Interviewer: The target is a cupin from Globicatella: MAINQDWVQLTDNSKRRIAQILDGSMLVELAFEHPVDENSTIATHKHFHEQITYIKKGTFKFLIIHENGEQEERIVHEGDTLALRSNVEHGCIPLAENSIFMDFFNPIRVDLL

The starting minibinder is: QSQLEALLLIAKVIKEAKTFEEAKARLRALIDSGDIPQSMLDRHGGVEPFFQQSKKDFELVMNNPNAALRH

Folding the sequences together gives this model.
């Protein structure tokens, strides 16, 4: 049985696909059609998987909530990367049309399969 | 093709089980049948580390029922 690498619509404005998977790592792509207001509430989540994010296209605002409770907002553009340690709470919103990022996870996000 | 198939079976168990006790029993059955290969257990450092990671995966699913829809 093969893994589904097709785009899956997540919301009216976002879709995700599993781009590649190895024995202990995976690469996921997320695409957003339209920007939202930069002051919009940013929903956050966390997971034990380490994450490296690469901004493939467009612009995002990331909200990162560090373990000491400090909140960091970071505007990231095409070509930028960011690294999130295990269980660091984070979320983002798109600020440009057709914004896309890729997430590298270690270990594999089994919940996304 | 055993590695990817095993990951998909684990994902199915993690998403369907109502408790980790149920999930662990189903994962053990997959180990016993060979559907989860020894090489995957070895990658984790053995069966107990495999179950420890599986418990974290289960808790992630249970604590975030809509988490698959957001990043």
């Amino acid at each position: 049985m093969a893994i589904n690498q097709d785009w899956v619509q997540l919301t009216d404005n976002s879709k995700r696909r599993i781009a590649q998977i190895l024995d202990g790592s995976m690469l996921v792509e997320l695409a957003f059609e339209h920007p939202v207001d930069e002051n919009s509430t940013i929903a956050t989540h966390k997971h034990f998987h380490e994450q490296i994010t690469y901004i493939k296209k467009g612009t995002f605002k990331f909200l990162i909530i560090h373990e000491n409770g400090e909140q960091e907002e970071r505007i990231v553009h095409e070509g930028d990367t960011l690294a999130l340690r295990s269980n660091v709470e984070h979320g983002c919103i798109p600020l440009a049309e057709n914004s896309i990022f890729m997430d590298f996870f270690n270990p594999i996000r089994v919940d996304l399969l | 093709q055993s590695q990817l198939e095993a990951l998909l079976l684990i994902a199915k168990v993690i998403k369907e089980a109502k408790t980790f006790e149920e999930a662990k029993a189903r994962l053990r059955a997959l180990i016993d049948s060979g559907d989860i290969p020894q090489s995957m257990l070895d990658r984790h450092g053995g069966v107990e580390p495999f179950f420890q990671q599986s418990k974290k995966d289960f808790e992630l699913v249970m604590n975030n029922p809509n988490a698959a829809l957001r990043h």

Designer: Every structure and binding change here is a computer prediction, not a measurement.

Interviewer: How does the binder fare with p.Leu7Met + p.Gln53Trp + p.Lys56Leu?

Designer: Originally, Leu7 rests against target Ile108, Gln53 against target Phe48 and Pro107, and Lys56 against that same Phe48. The mutant is expected to reduce affinity sharply. It cannot be placed reliably on the target, so no contacts explain the loss.

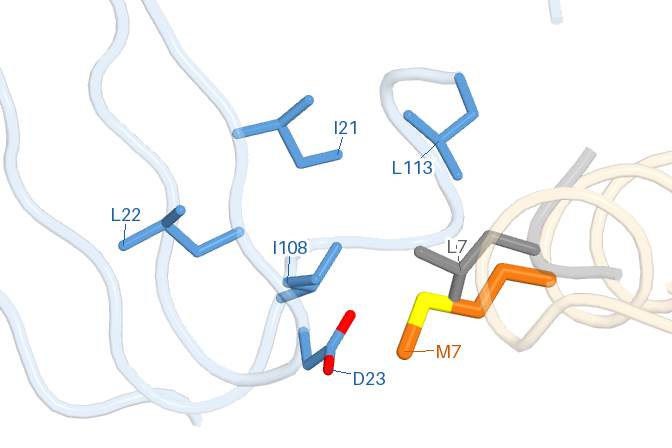
The p.Leu7Met substitution, old side chain gray and new orange, with target Ile21, Ile108 and Leu113 in blue. Each close-up shows one of several predicted models, with close polar atoms joined by dashes; the discussion ignores those that don't recur across predictions.

Interviewer: What about p.Asp57Gln + p.Leu60Tyr?

Designer: In the binder's fourth helix, Asp57 touches target Phe48 and Val110, and Leu60 touches target His47 and Asp111. The pair is a predicted gain and becomes the running best. Gln57 adds hydrogen bonds to target His49 and the Ile108 backbone, while Tyr60 also reaches target Phe48 and His49. An amide can donate bonds that a carboxylate cannot, and a broad ring probably suits this aromatic patch.

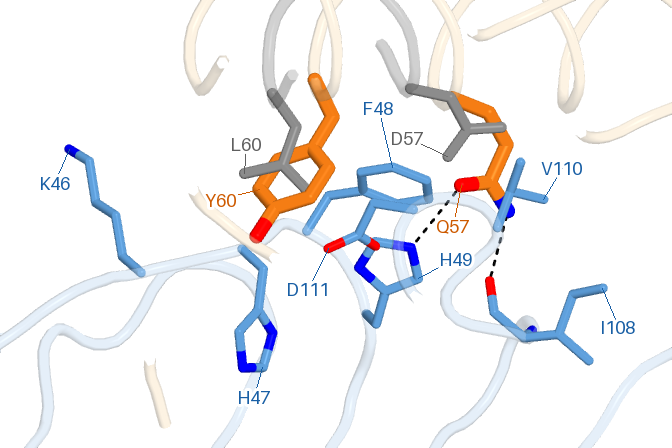
Substitutions p.Asp57Gln + p.Leu60Tyr with target His47, Phe48, His49 and Ile108.

Interviewer: And p.Gln3His, in the first helix?

Designer: Gln3 now hydrogen-bonds to target Asp23. The substitution is expected to enhance affinity and joins the running best. His3 keeps that bond, and binder Leu7 regains contact with target Ile108. Histidine may suit the acid if partly protonated, but the contacts give no clear explanation.

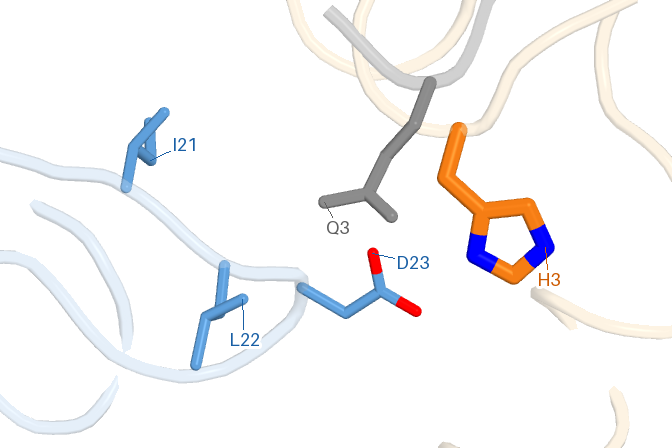
Substitution p.Gln3His with target Ile21, Leu22 and Asp23.

Interviewer: What happens with p.Leu8Glu + p.Lys15Ile?

Designer: Leu8 lies against target Met1, Ala2 and Leu113, and Lys15 hydrogen-bonds to the backbone of that Leu113. The mutant is predicted to impair binding and is dropped. Glu8 gains a bond to the target's Ile3 backbone but leaves Leu113, while Ile15 merely grazes target Val110. Losing both holds on the target's tail probably outweighs the new bond.

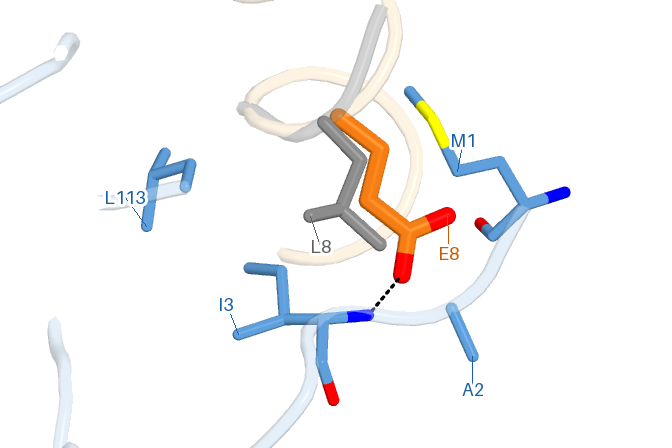
Substitution p.Leu8Glu with target Met1, Ala2, Ile3 and Leu113.

Interviewer: How about p.Gln57Asp + p.Tyr60Leu + p.Ala68Gly?

Designer: Gln57 bonds to target His49 and Ile108, Tyr60 covers the aromatic patch, and Ala68's backbone bonds to target Arg16. This is a large predicted loss, so the running best stands. Gly68 keeps its backbone bond, but Asp57 lacks the glutamine's bonds and Leu60 misses target Phe48 and His49. Those reversions likely matter, and glycine may also loosen the binder's terminal loop.

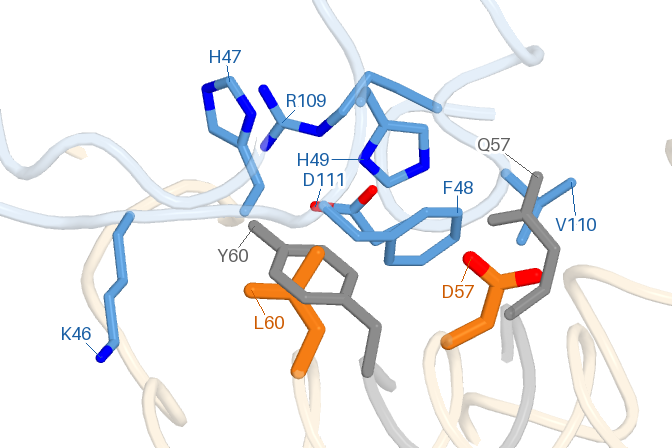
Substitutions p.Gln57Asp + p.Tyr60Leu with target His47, Phe48, His49 and Val110.

Interviewer: What does p.Glu5Ile + p.Gln57Ser + p.Arg70Thr do?

Designer: Glu5 skims target Met1, Gln57 links target His49 and Ile108, and Arg70 leans on target His45. The combination is expected to hurt and is set aside. Ile5 stays peripheral, and Thr70 adds a hydrogen bond to target Arg109. Ser57 loses the glutamine's bonds and most of its packing, suggesting that serine is too short.

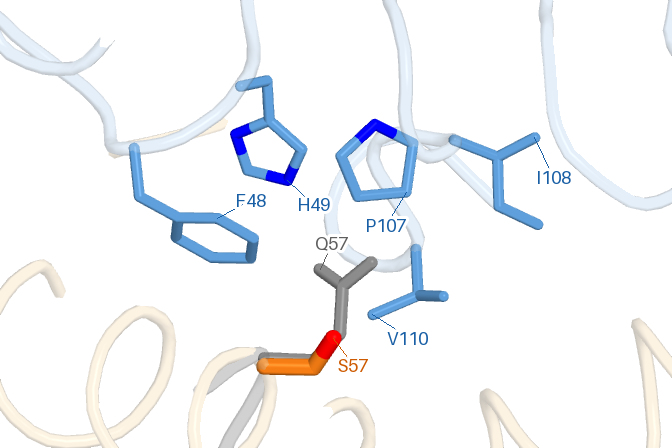
Substitution p.Gln57Ser with target Phe48, His49, Ile108 and Val110.

Interviewer: And p.Ala67Ser, in the terminal loop?

Designer: Ala67 bonds through its backbone to target Arg109. Predicted affinity is about the same, so alanine stays. Ser67 keeps that bond and adds one to target Asp111, which may only replace a bond to water.

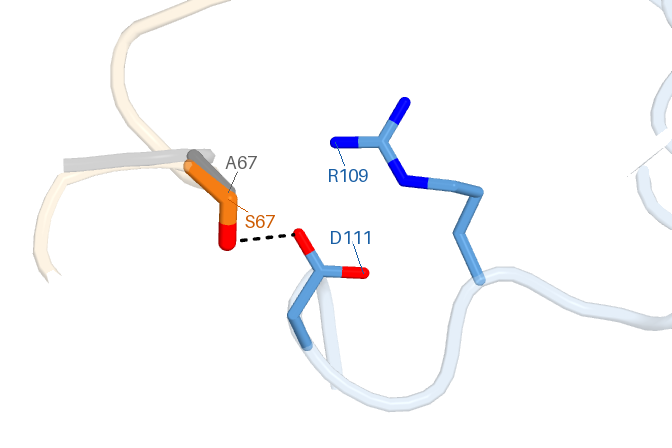
Substitution p.Ala67Ser with target Arg109 and Asp111.

Interviewer: What about p.Arg70Ser?

Designer: Arg70 sits against target His45. Binding is expected to hold steady, and arginine is retained. Ser70 hydrogen-bonds to the same histidine, apparently an even trade for the packing.

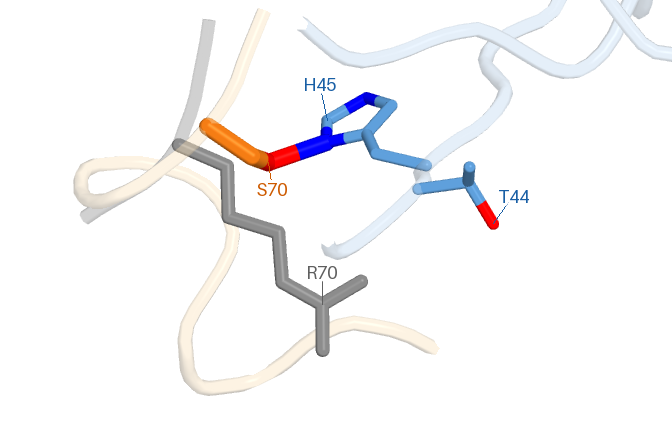
Substitution p.Arg70Ser with target Thr44 and His45.

Interviewer: What does p.Tyr60Leu do alone?

Designer: Tyr60 spans target His47, Phe48, His49 and Asp111. The substitution is predicted to destabilize the complex, so tyrosine stays. Leu60 reaches only His47 and Asp111, and elsewhere binder Arg43 loses a salt bridge to target Asp23. This isolates the tyrosine's contribution, which probably comes from its ring covering more of the patch.

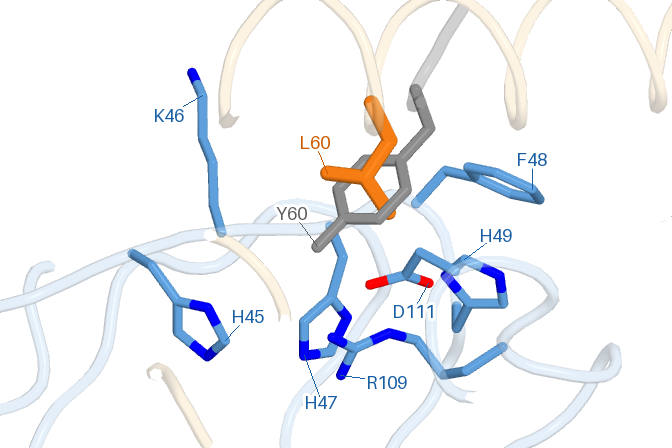
Substitution p.Tyr60Leu with target His47, Phe48, His49 and Asp111.

Interviewer: How does p.Leu69Trp fare?

Designer: Leu69 only brushes target Leu10 and Arg16. Predicted binding is essentially unchanged, and the mutant is not kept. Trp69 settles against target Leu10, but that extra contact from a loop seems to be worth little.

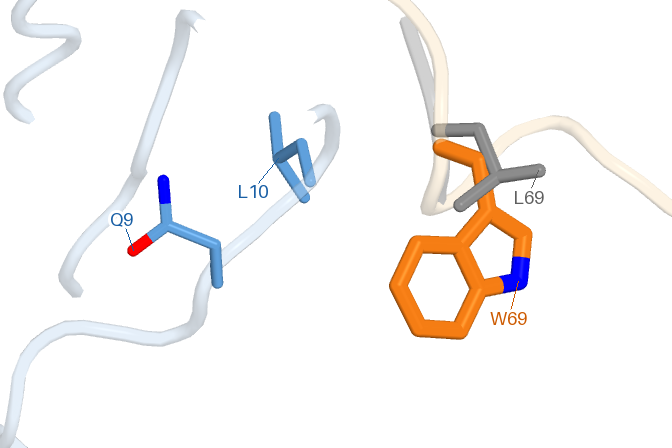
Substitution p.Leu69Trp with target Gln9 and Leu10.

Interviewer: And p.His3Thr + p.Glu5Lys + p.Gln57Glu?

Designer: His3 bonds to target Asp23, Glu5 hardly reaches target Met1, and Gln57 bonds to target His49 and Ile108. The mutant is expected to reduce affinity and is dropped. Thr3 loses its bond, and Lys5 finds no lasting partner. Glu57 still bonds to His49 but not to the Ile108 backbone, plausibly because it has no side-chain donor. Either lost bond could contribute.

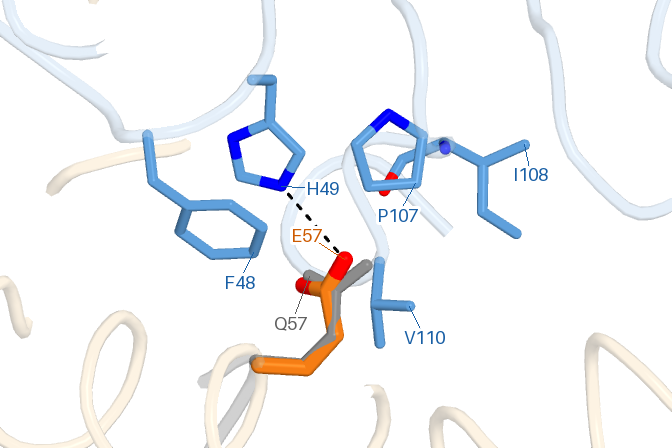
Substitution p.Gln57Glu with target Phe48, His49 and Ile108.

Interviewer: What about reversing a charge with p.Lys56Glu?

Designer: Lys56 lies along target Phe48. The swap is predicted to be roughly neutral, leaving the running best as it is. Glu56 touches the same ring, so the contact probably depends on the side chain's carbon stem more than its charge.

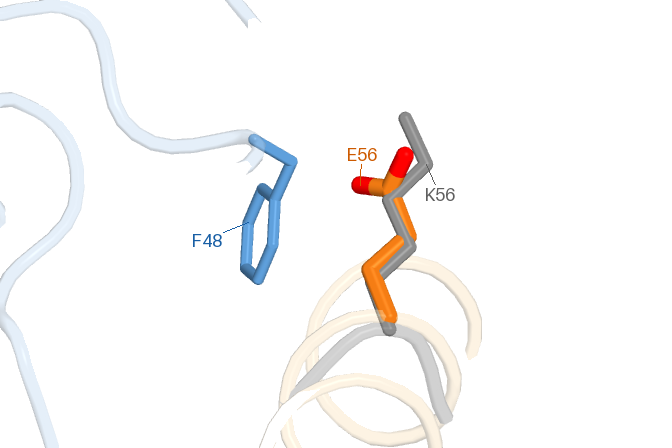
Substitution p.Lys56Glu with target Phe48.

Interviewer: And p.Gln53Arg, a helical turn away?

Designer: Gln53 now touches only target Pro107. Expected affinity scarcely moves, so arginine is not adopted. Arg53 has no persistent target contact, which suggests that the glutamine contributes little.

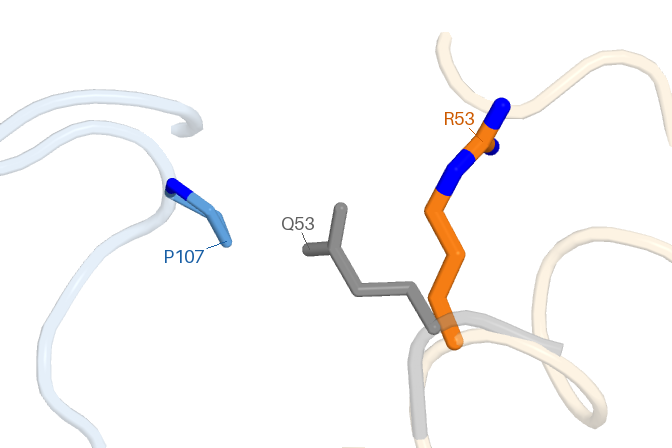
Substitution p.Gln53Arg with target Pro107.

Interviewer: What happens with p.Gln57Asp + p.Tyr60Leu + p.His71Phe?

Designer: Gln57 and Tyr60 hold the region around target Phe48. His71 touches target Leu30, Cys92 and Phe101, and its backbone bonds to target His45. The result is a predicted loss and is not carried forward. Asp57 bonds to target His49 but not Ile108, Leu60 keeps only target His47, and Phe71 keeps only target Leu30 and Phe101. The fourth helix's reduced contact is the likely cause.

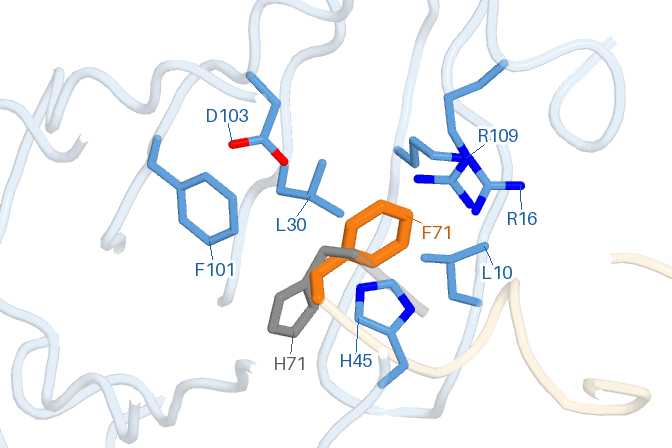
Substitution p.His71Phe with target Leu30, His45 and Phe101.

Interviewer: How about p.His3Glu + p.Tyr60Leu + p.His71Phe?

Designer: His3 bonds to target Asp23, Tyr60 covers the aromatic patch, and His71 sits by target Leu30. This mutant is predicted to impair binding and is set aside. Glu3 puts a negative charge beside Asp23, and Leu60 again touches only target His47. Phe71 meets target Leu10, Ser14, Leu30 and Phe32, but repulsion and the missing tyrosine probably outweigh any benefit.

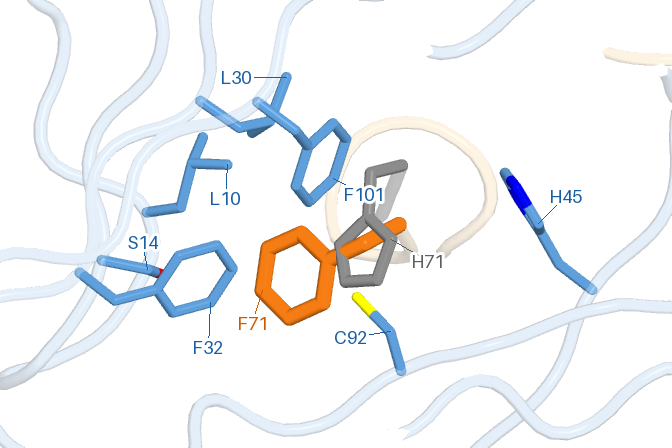
Substitution p.His71Phe with target Leu10, Ser14, Leu30 and Phe32.

Interviewer: And p.Gln53Leu + p.Lys56Arg + p.His71Phe?

Designer: Gln53 touches target Pro107, Lys56 touches target Phe48, and His71 lies among target Leu30, Cys92 and Phe101. The mutant is predicted to stabilize the complex and becomes the running best. Leu53 reaches both Phe48 and Pro107, and Arg56 stays on Phe48. Phe71 nestles against target Leu30, Phe32 and Cys92, without the backbone bond to target His45. Better matching of nonpolar surfaces is a plausible reason, though no single substitution can take the credit.

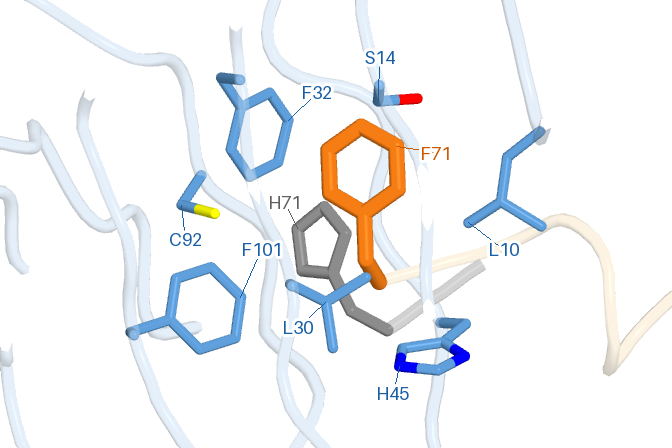
Substitution p.His71Phe with target Leu30, Phe32, Cys92 and Phe101.

Interviewer: Which design is best overall?

Designer: That one, carrying p.Gln3His + p.Gln53Leu + p.Lys56Arg + p.Asp57Gln + p.Leu60Tyr + p.His71Phe. It shows a large predicted gain over the start, with a confidently modelled interface.

Its sequence is: QSHLEALLLIAKVIKEAKTFEEAKARLRALIDSGDIPQSMLDRHGGVEPFFQLSKRQFEYVMNNPNAALRF

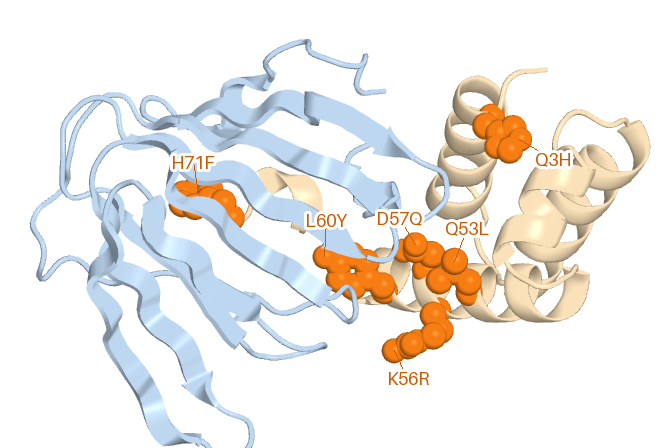
The whole final complex, target pale blue and binder pale orange, with side chains that differ from the start as orange spheres.

Interviewer: So what does this target want from a binder?

Designer: The predictions favor a helix laid across target His47 to His49 and Pro107 to Asp111. The clearest preference is for tyrosine's broad ring over leucine at binder position 60. At 57 they favor glutamine, long enough to reach target His49 and able to donate a bond to the Ile108 backbone. Mutants replacing it with aspartate, serine or glutamate are all predicted losses, though each carries other substitutions.

In the binder's first helix, they favor histidine at 3 facing target Asp23, and keeping nonpolar Leu8 and the hydrogen-bond donor Lys15 against target Leu113. Nonpolar Leu53 and Phe71 in the binder are favored as a set with Arg56, while the single swaps at 53, 56, 67, 69 and 70 make little predicted difference.

They argue against an acid facing target Asp23, short or acidic side chains at 57, and giving up the ring at 60. The combination of Met7, Trp53 and Leu56 in the binder is also one to avoid, although the cause is unclear.